Student: The target is an RNase H type-1 domain-containing protein from Campylobacterales.

Target sequence: MNNLVQSKRSRRLIYVDASGVENNTIFQISLYDKDNNATSILKLDEVENSSEAEQYAIFYALLYIKKYNYVGCHILCDNQSAVNSKIVQILSKEYSIGVSWIPREANVIADKIAKLEPTVKESEWNILKLFVELIKNQCHNMNDVKAEQKTEIKALKETIEKQKATIDLRNTKISNQAKQINALRATKEKVK

Starting nanobody, numbered sequentially along the chain: QVQLVESGGGLAKPGGSLRLSCVATGTDVRKSIVGWYRQAPGKDRELVAEINSGGNTAYADSVKGRFTISRDDAKNAVYLQMSDLKSEDTAVYYCNILEFDDGKQSDGEDDYWGQGTRVTVSS

The predicted pose of the binder on its target:
Amino acid sequence: MNNLVQSKRSRRLIYVDASGVENNTIFQISLYDKDNNATSILKLDEVENSSEAEQYAIFYALLYIKKYNYVGCHILCDNQSAVNSKIVQILSKEYSIGVSWIPREANVIADKIAKLEPTVKESEWNILKLFVELIKNQCHNMNDVKAEQKTEIKALKETIEKQKATIDLRNTKISNQAKQINALRATKEKVK
Amino acid sequence: QVQLVESGGGLAKPGGSLRLSCVATGTDVRKSIVGWYRQAPGKDRELVAEINSGGNTAYADSVKGRFTISRDDAKNAVYLQMSDLKSEDTAVYYCNILEFDDGKQSDGEDDYWGQGTRVTVSS
């Protein structure tokens, strides 16, 4: 029995942005959930630049998606550096949640609300920091496992190449032996 | 009114090539994530390839290295170059355009699908 909330789109669109406030001394992130027409504004602490803030906006969208068990989500962000970062790309693949860059003129609502009063409590920032720490640890562990697997795959490929070379040499030997046998058979027929 | 016209499907032999085209009217591919999905009989529709306006691409693992998605913003078109075709690639291929302008009001329709073009790979 399913009470699935179906999006009218192929994907649930979650727009994020970040903005500096108070003369860029504080950063805030925004989330706009288009399907629910819902917004969130979160004040960040100890974030030093807009690119880092945009990454946190993407991570907050991941937290939001997981908190509500939404499926078929796609996160949209107008910062190419944040979207293309390795941790974001790994998480996009790991959680099967699309993350794509969009031009700023297509991110108008998220951009406007990022400058407004926070709607989410400071305790949500603490949760986001813990979530990000967990994600970073998981991605580090996954990279270690992948590096070990790549090393093993490389070793196996080298073994396969050696085995192929051995098989080629043996096939050549078999072919030469067959020619040798045929020549001996032909000589035997002539001597009789 | 948004219309997507797909073409380029047909019959191919294993190892062959096809080029799928999708031309859009009534929407702007520059403000969209555009892509190709496919659906084999009895299976769910699956993403094959997509490309955003920034040029970033994503491919299903089963087609990486064999298929290439591209866009032509001047023609408002999306292409899928299919090479080294296999019988497993037999499916109906659908062009998809997902508009991402957050300020644009619609009746919940930001997703547009073509009618599908059939690709059959057999000897």
């Amino acid at each position: 029995m399913n009470n699935l909330v179906q999006s009218k789109r192929s994907r649930r669109l979650i727009y994020v942005d970040a903005s500096g406030v108070e003369n860029n001394t504080i950063f805030q992130i925004s989330l706009y959930d288009k399907d629910n027409n819902a917004t969130s504004i979160l004040k960040l602490d100890e974030v030093e630049n807009s690119s880092e803030a945009e990454q946190y906006a993407i991570f907050y969208a991941l937290l939001y998606i997981k908190k509500y068990n939404y499926v078929g989500c796609h996160i949209l962000c107008d910062n190419q550096s944040a979207v293309n970062s390795k941790i974001v790309q790994i998480l996009s693949k790991e959680y099967s949640i699309g993350v794509s860059w969009i031009p700023r003129e297509a991110n108008v609502i998220a951009d406007k609300i990022a400058k407004l009063e926070p709607t989410v409590k400071e305790s949500e920032w603490n949760i986001l920091k813990l979530f990000v720490e967990l994600i970073k640890n998981q991605c580090h562990n996954m990279n270690d496992v992948k590096a070990e697997q790549k090393t093993e795959i490389k070793a196996l490929k080298e073994t396969i190449e050696k085995q192929k070379a051995t098989i080629d040499l043996r096939n050549t030997k078999i072919s030469n032996q067959a020619k040798q046998i045929n020549a001996l058979r032909a000589t035997k027929e002539k001597v009789k | 009114q948004v219309q997507l016209v797909e073409s380029g499907g047909g019959l191919a032999k294993p190892g062959g090539s096809l080029r799928l085209s999708c031309v859009a009217t009534g929407t702007d591919v520059r403000k969209s994530i555009v892509g190709w999905y496919r659906q084999a009989p009895g299976k769910d529709r699956e993403l094959v390839a997509e490309i955003n306006s920034g040029g970033n691409t994503a491919y299903a693992d089963s087609v990486k290295g064999r298929f290439t998605i591209s866009r032509d913003d001047a023609k408002n078109a999306v292409y899928l170059q299919m090479s080294d075709l296999k019988s497993e690639d037999t499916a109906v291929y659908y062009c998809n355009i997902l508009e991402f302008d957050d300020g644009k009001q619609s009746d919940g329709e930001d997703d547009y699908w073509g009618q599908g073009t059939r690709v059959t790979v057999s000897s």

The structures and outcomes we discuss are computed predictions that no experiment has verified.

What does Ser53Leu/Asp110Tyr do to the binder?

Tutor: Ser53 in CDR2 grazes the target's Trp101, and Asp110 in CDR3 forms salt bridges with its Arg9 and Lys34. The variant scores below the starting design and has no reliable pose. Tyrosine cannot replace that negative charge, though either mutation could be responsible.

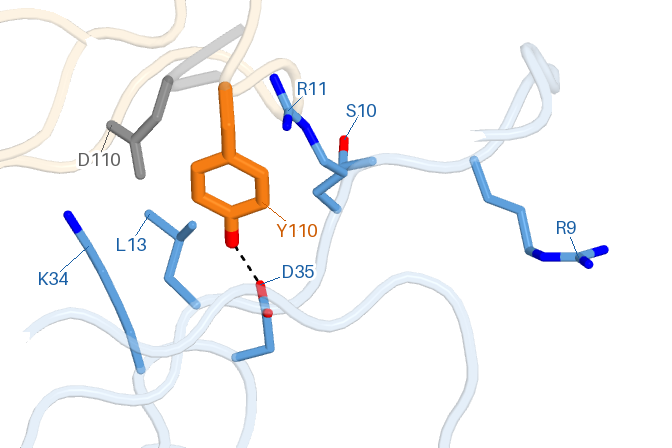
Asp110Tyr near the target's Arg9 and Lys34, with the old side chain gray, the new one orange and target residues blue. These views use one predicted model apiece and draw its polar contacts as dashes; the description keeps to bonds found in a majority of the models.

Student: What about Glu50Trp/Asp102Tyr?

Tutor: Glu50 in CDR2 makes a salt bridge with the target's Arg11, while Asp102 in CDR3 rests against its Val108. Computed binding goes down, and the placement becomes uncertain. Losing the charge pair is a plausible cause, as is the added bulk.

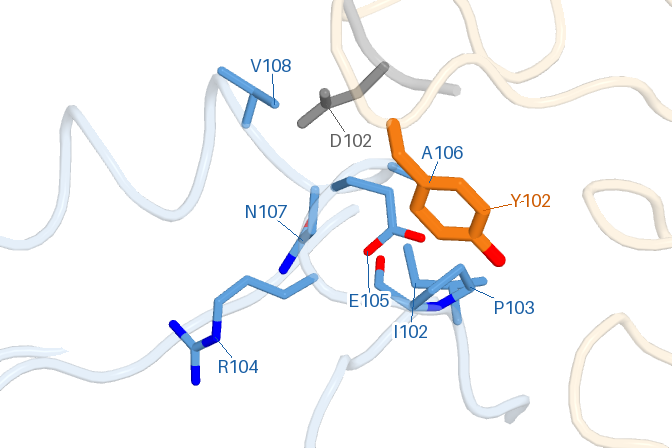
Asp102Tyr, overlaid on the earlier pose, near the target's Ala106 and Val108.

Student: And Ile33Gln/Asp110Glu?

Tutor: Ile33 in CDR1 lies against the target's His74 and Ser100, and Asp110 pairs with the target's Arg9 and Lys34. The modelled interface deteriorates sharply, leaving no trustworthy pose. Glutamate keeps the charge, so I suspect the loss of isoleucine's nonpolar surface, but the two effects aren't separated.

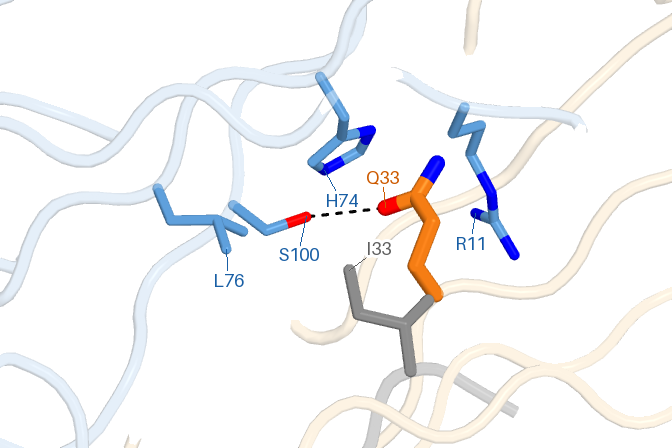
Ile33Gln beside the target's His74 and Ser100.

Student: How does Glu50Arg/Ser53Arg fare?

Tutor: Glu50 pairs with the target's Arg11, and Ser53 brushes its Trp101. This variant is expected to reduce affinity greatly, and its position is unresolved. Arginine at 50 would face another positive charge, so repulsion probably contributes.

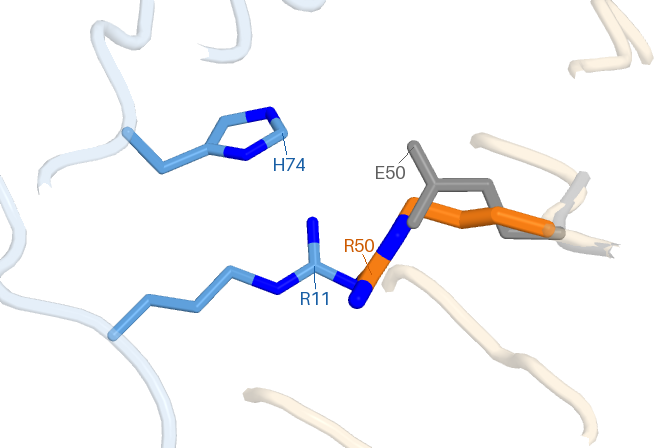
Glu50Arg, overlaid on the earlier pose, with the target's Arg11 and His74.

Student: What happens with Asn96Tyr?

Tutor: Asn96 in CDR3 only just reaches the target's Ser10. The mutation is predicted to be harmful, with no dependable pose. That faint contact explains little, though there may be no room for a ring.

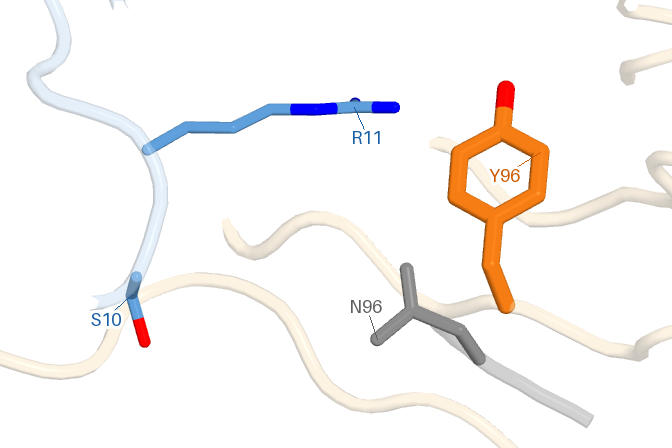
Asn96Tyr near the target's Ser10 and Arg11.

Student: And Asn96Ile/Leu98Tyr?

Tutor: Besides Asn96 near the target's Ser10, this changes Leu98, a CDR3 residue lying against the target's Arg11 and Leu13. It scores below the running best, again without a settled pose. Both replacements tried at 96 remove the amide, which may matter, but tyrosine at 98 could also crowd its neighbours.

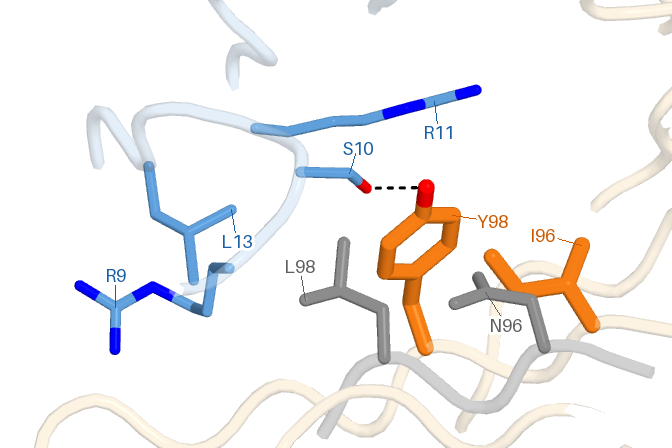
Asn96Ile/Leu98Tyr with the target's Ser10, Arg11 and Leu13.

Student: What does Asp111Gln do?

Tutor: Asp111 in CDR3 sits against the target's Arg9 and Ser10, hydrogen bonding to that serine's side chain and backbone. Computed binding falls, and no clear pose emerges. Glutamine is longer and neutral, and either difference could upset those bonds.

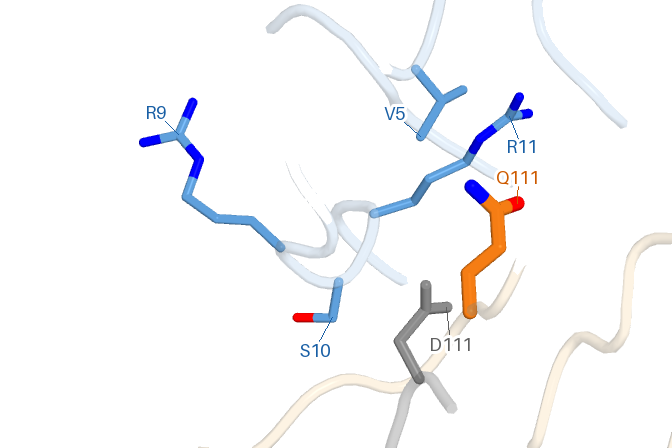
Asp111Gln beside the target's Arg9 and Ser10.

Student: And Leu98Tyr/Asp111Glu?

Tutor: Leu98 contacts the target's Arg11 and Leu13, and Asp111 holds its Ser10. The modelled interface deteriorates, with the binder's position in doubt. Keeping the charge at 111 isn't enough here, so length may matter, although the tyrosine clouds that inference.

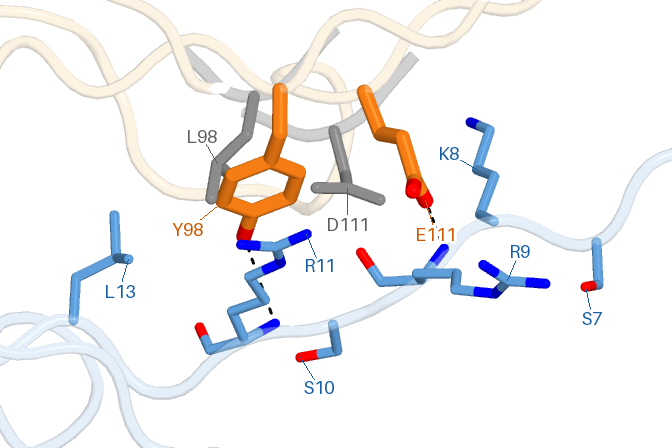
Leu98Tyr/Asp111Glu near the target's Ser10, Arg11 and Leu13.

Student: What about Asn56Gly?

Tutor: Asn56 in CDR2 hydrogen bonds to the target's Asn84. Replacing it is predicted to be harmless but no improvement, so it isn't kept. Glycine makes no lasting contact, and the binder shifts. Its Glu50 trades the target's Arg11 for Ser100, and its Asp61 gains a salt bridge to the target's Lys93. Gains and losses seem to cancel.

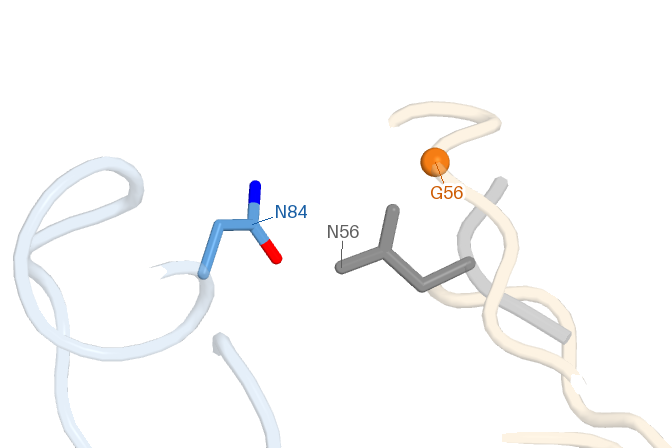
Asn56Gly with the target's Asn84.

Student: How about Ser53Trp/Asp102Phe?

Tutor: Ser53 skims the target's Trp101, and Asp102 touches its Val108. The variant scores far below the running best and cannot be placed reliably. Large side chains at these positions may obstruct the fit, though none has been tried alone.

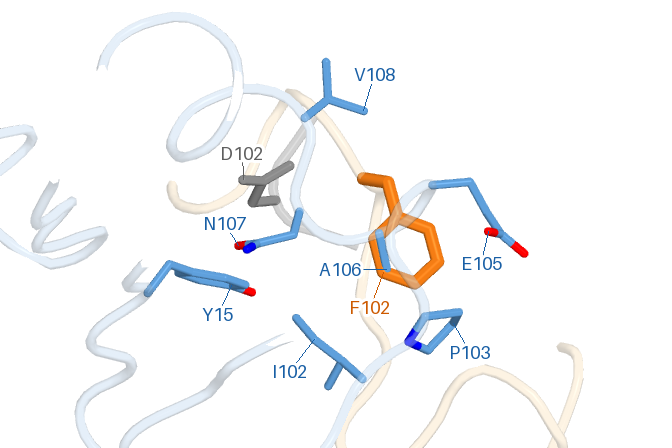
Asp102Phe, overlaid on the earlier pose, near the target's Ala106 and Val108.

Student: And Asn52Asp/Asp102Gly?

Tutor: Asn52 in CDR2 lightly touches the target's Ser100, while Asp102 meets its Val108. Computed binding stays about level, and the starting design remains the running best. In a shifted pose, Asp52 hydrogen bonds to the backbone of the target's Trp101, and Gly102 makes a backbone-to-backbone bond with the target's Ala106. The binder's Asp110 and Asp111 lose contacts with the target's Arg9, perhaps offsetting those gains.

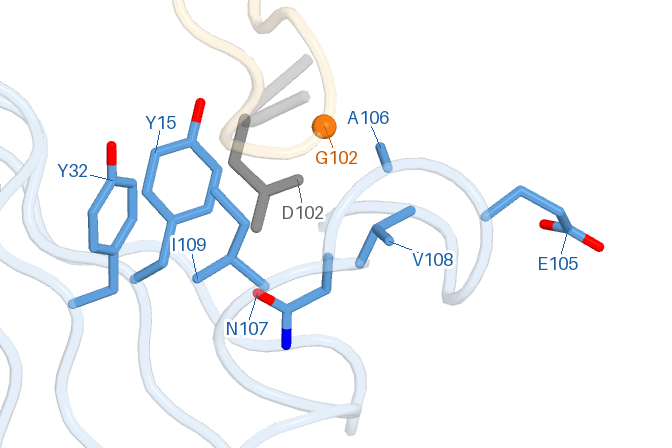
Asp102Gly near the target's Ala106 and Val108.

Student: What does Asp111Tyr give?

Tutor: It replaces the aspartate bonded to the target's Ser10. It is expected to reduce affinity, and the pose is uncertain. With glutamine, glutamate and tyrosine variants all scoring lower, this site appears to suit a short acidic side chain.

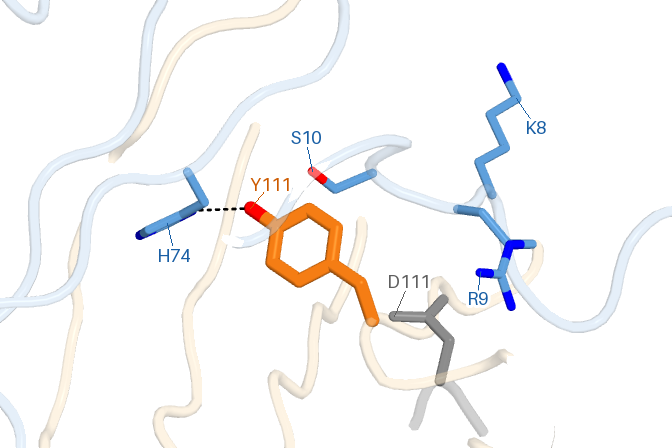
Asp111Tyr near the target's Arg9 and Ser10.

Student: What about Asn52Asp/Gly54Gln?

Tutor: Asn52 grazes the target's Ser100, and Gly54, also in CDR2, has no stable contact. The modelled interface improves greatly, making this the running best. Asp52 now hydrogen bonds to the target's Ser100, while Gln54 bonds to its Asn84 and lies against its Trp101. The pose shifts, bringing the binder's Tyr37 to the target's Ser10 and the binder's Phe100 to the target's Leu76, while Asp110 in CDR3 loses both salt bridges. Glutamine's reach probably bridges a gap that glycine leaves, but neither mutation can take sole credit.

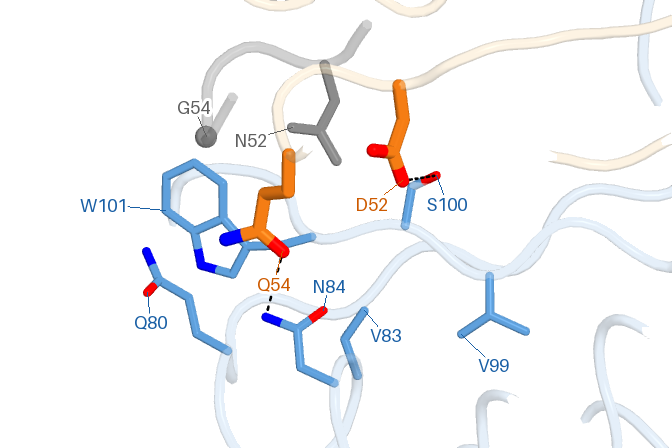
Asn52Asp/Gly54Gln with the target's Asn84, Ser100 and Trp101.

Student: And Ala58Leu on top of that?

Tutor: Ala58 in CDR2 scarcely reaches the target's Gly98. Computed binding goes up by a large margin, and the mutation is carried forward. Leu58 rests on the target's Ser96, and the binder's Ile33 and Leu98 gain contact with the target's Ser100 and Arg11, respectively. The larger nonpolar side chain likely fills spare space and seats the binder more snugly.

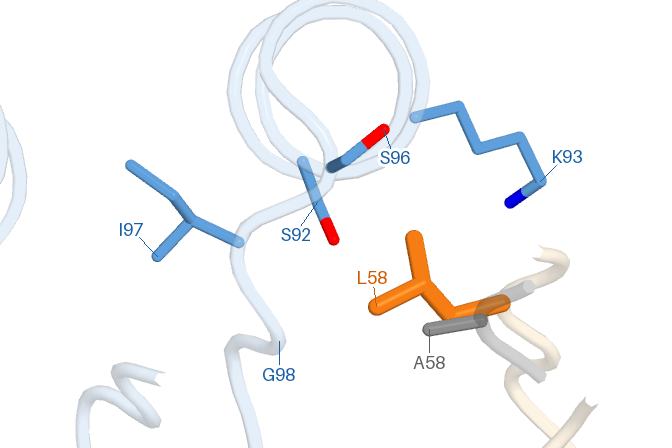
Ala58Leu beside the target's Ser96, Ile97 and Gly98.

Student: How does Ile33Pro/Asp107Tyr fare?

Tutor: Ile33 covers the target's His74 and Ser100, and Asp107 in CDR3 now has a salt bridge to the target's Lys34. The pair is predicted to be very harmful. Pro33 keeps only the histidine contact, and Tyr107 finds no steady partner. Lost packing and lost charge pairing could both contribute, and proline may also strain the backbone.

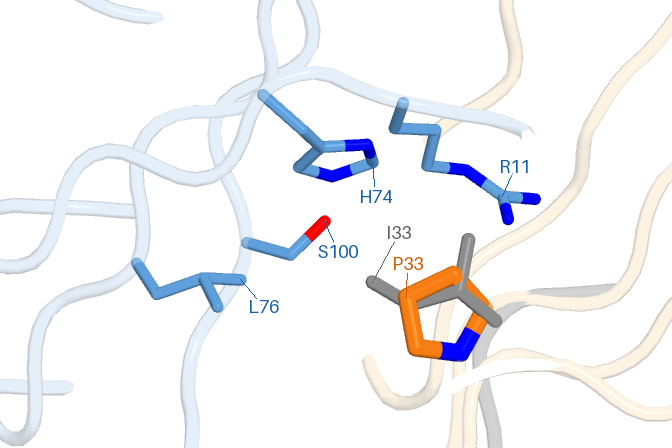
Ile33Pro beside the target's His74 and Ser100.

Student: And Val29Ile/Val34Ala?

Tutor: Neither of these CDR1 valines makes a lasting target contact. The variant scores above the running best and replaces it. Ile29 still has no steady partner, and Ala34 just brushes the target's Arg11. The contacts don't explain the gain, which might come from subtle reshaping of the loop.

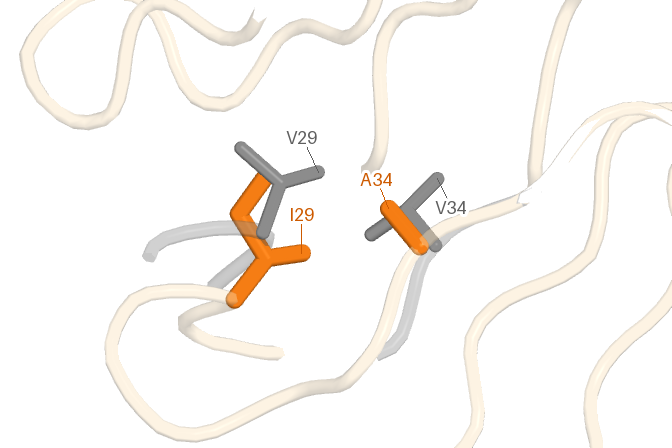
Val29Ile/Val34Ala, with no target residue near enough to draw.

Student: Which design is best overall?

Tutor: The one carrying Val29Ile/Val34Ala/Asn52Asp/Gly54Gln/Ala58Leu. It scores far above the start, with a confidently modelled interface.

Final sequence: QVQLVESGGGLAKPGGSLRLSCVATGTDIRKSIAGWYRQAPGKDRELVAEIDSQGNTLYADSVKGRFTISRDDAKNAVYLQMSDLKSEDTAVYYCNILEFDDGKQSDGEDDYWGQGTRVTVSS

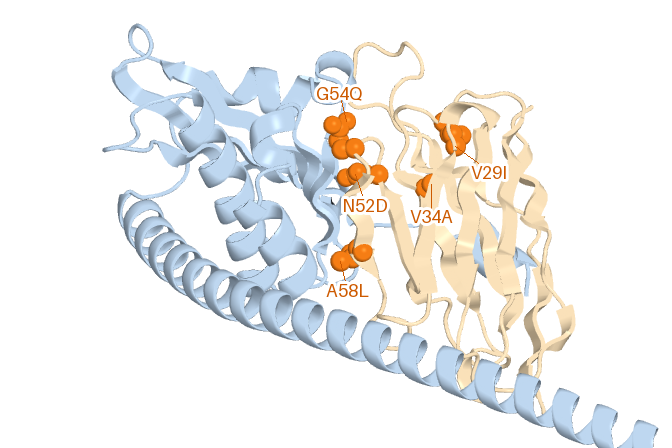
The final complex, with the target pale blue, the binder pale orange and the changed side chains as orange spheres.

Student: So what does this target want from a binder?

Tutor: The predictions favor acidic partners for its basic residues. In the final model, the binder's Glu50 pairs with the target's Arg11, and the binder's Glu109 with the target's Arg9 and Lys34. Short aspartates at binder positions 52 and 111 bond to the target's Ser100 and Ser10, respectively. The binder's amides Gln54 and Asn56 meet the target's Asn84, though Asn56 seemed dispensable in the starting design, and the binder's Asn96 bonds to the target's Arg11.

They also favor nonpolar packing: the binder's Ile33 on the target's His74 and Ser100, Leu58 on its Ser96 and Ile97, Leu98 on its Arg11, and Phe100 on its Leu76 and Ile102. The binder's framework adds Tyr37 against the target's Ser10, and Arg45, Tyr94 and Trp113 around the target's Val5.

They disfavor replacing the binder's Asp111 or putting a ring at 96. On weaker evidence, from paired mutations, they also disfavor losing the acid at 50 or 107, replacing Ile33 or Leu98, and adding bulk at 53 or 102.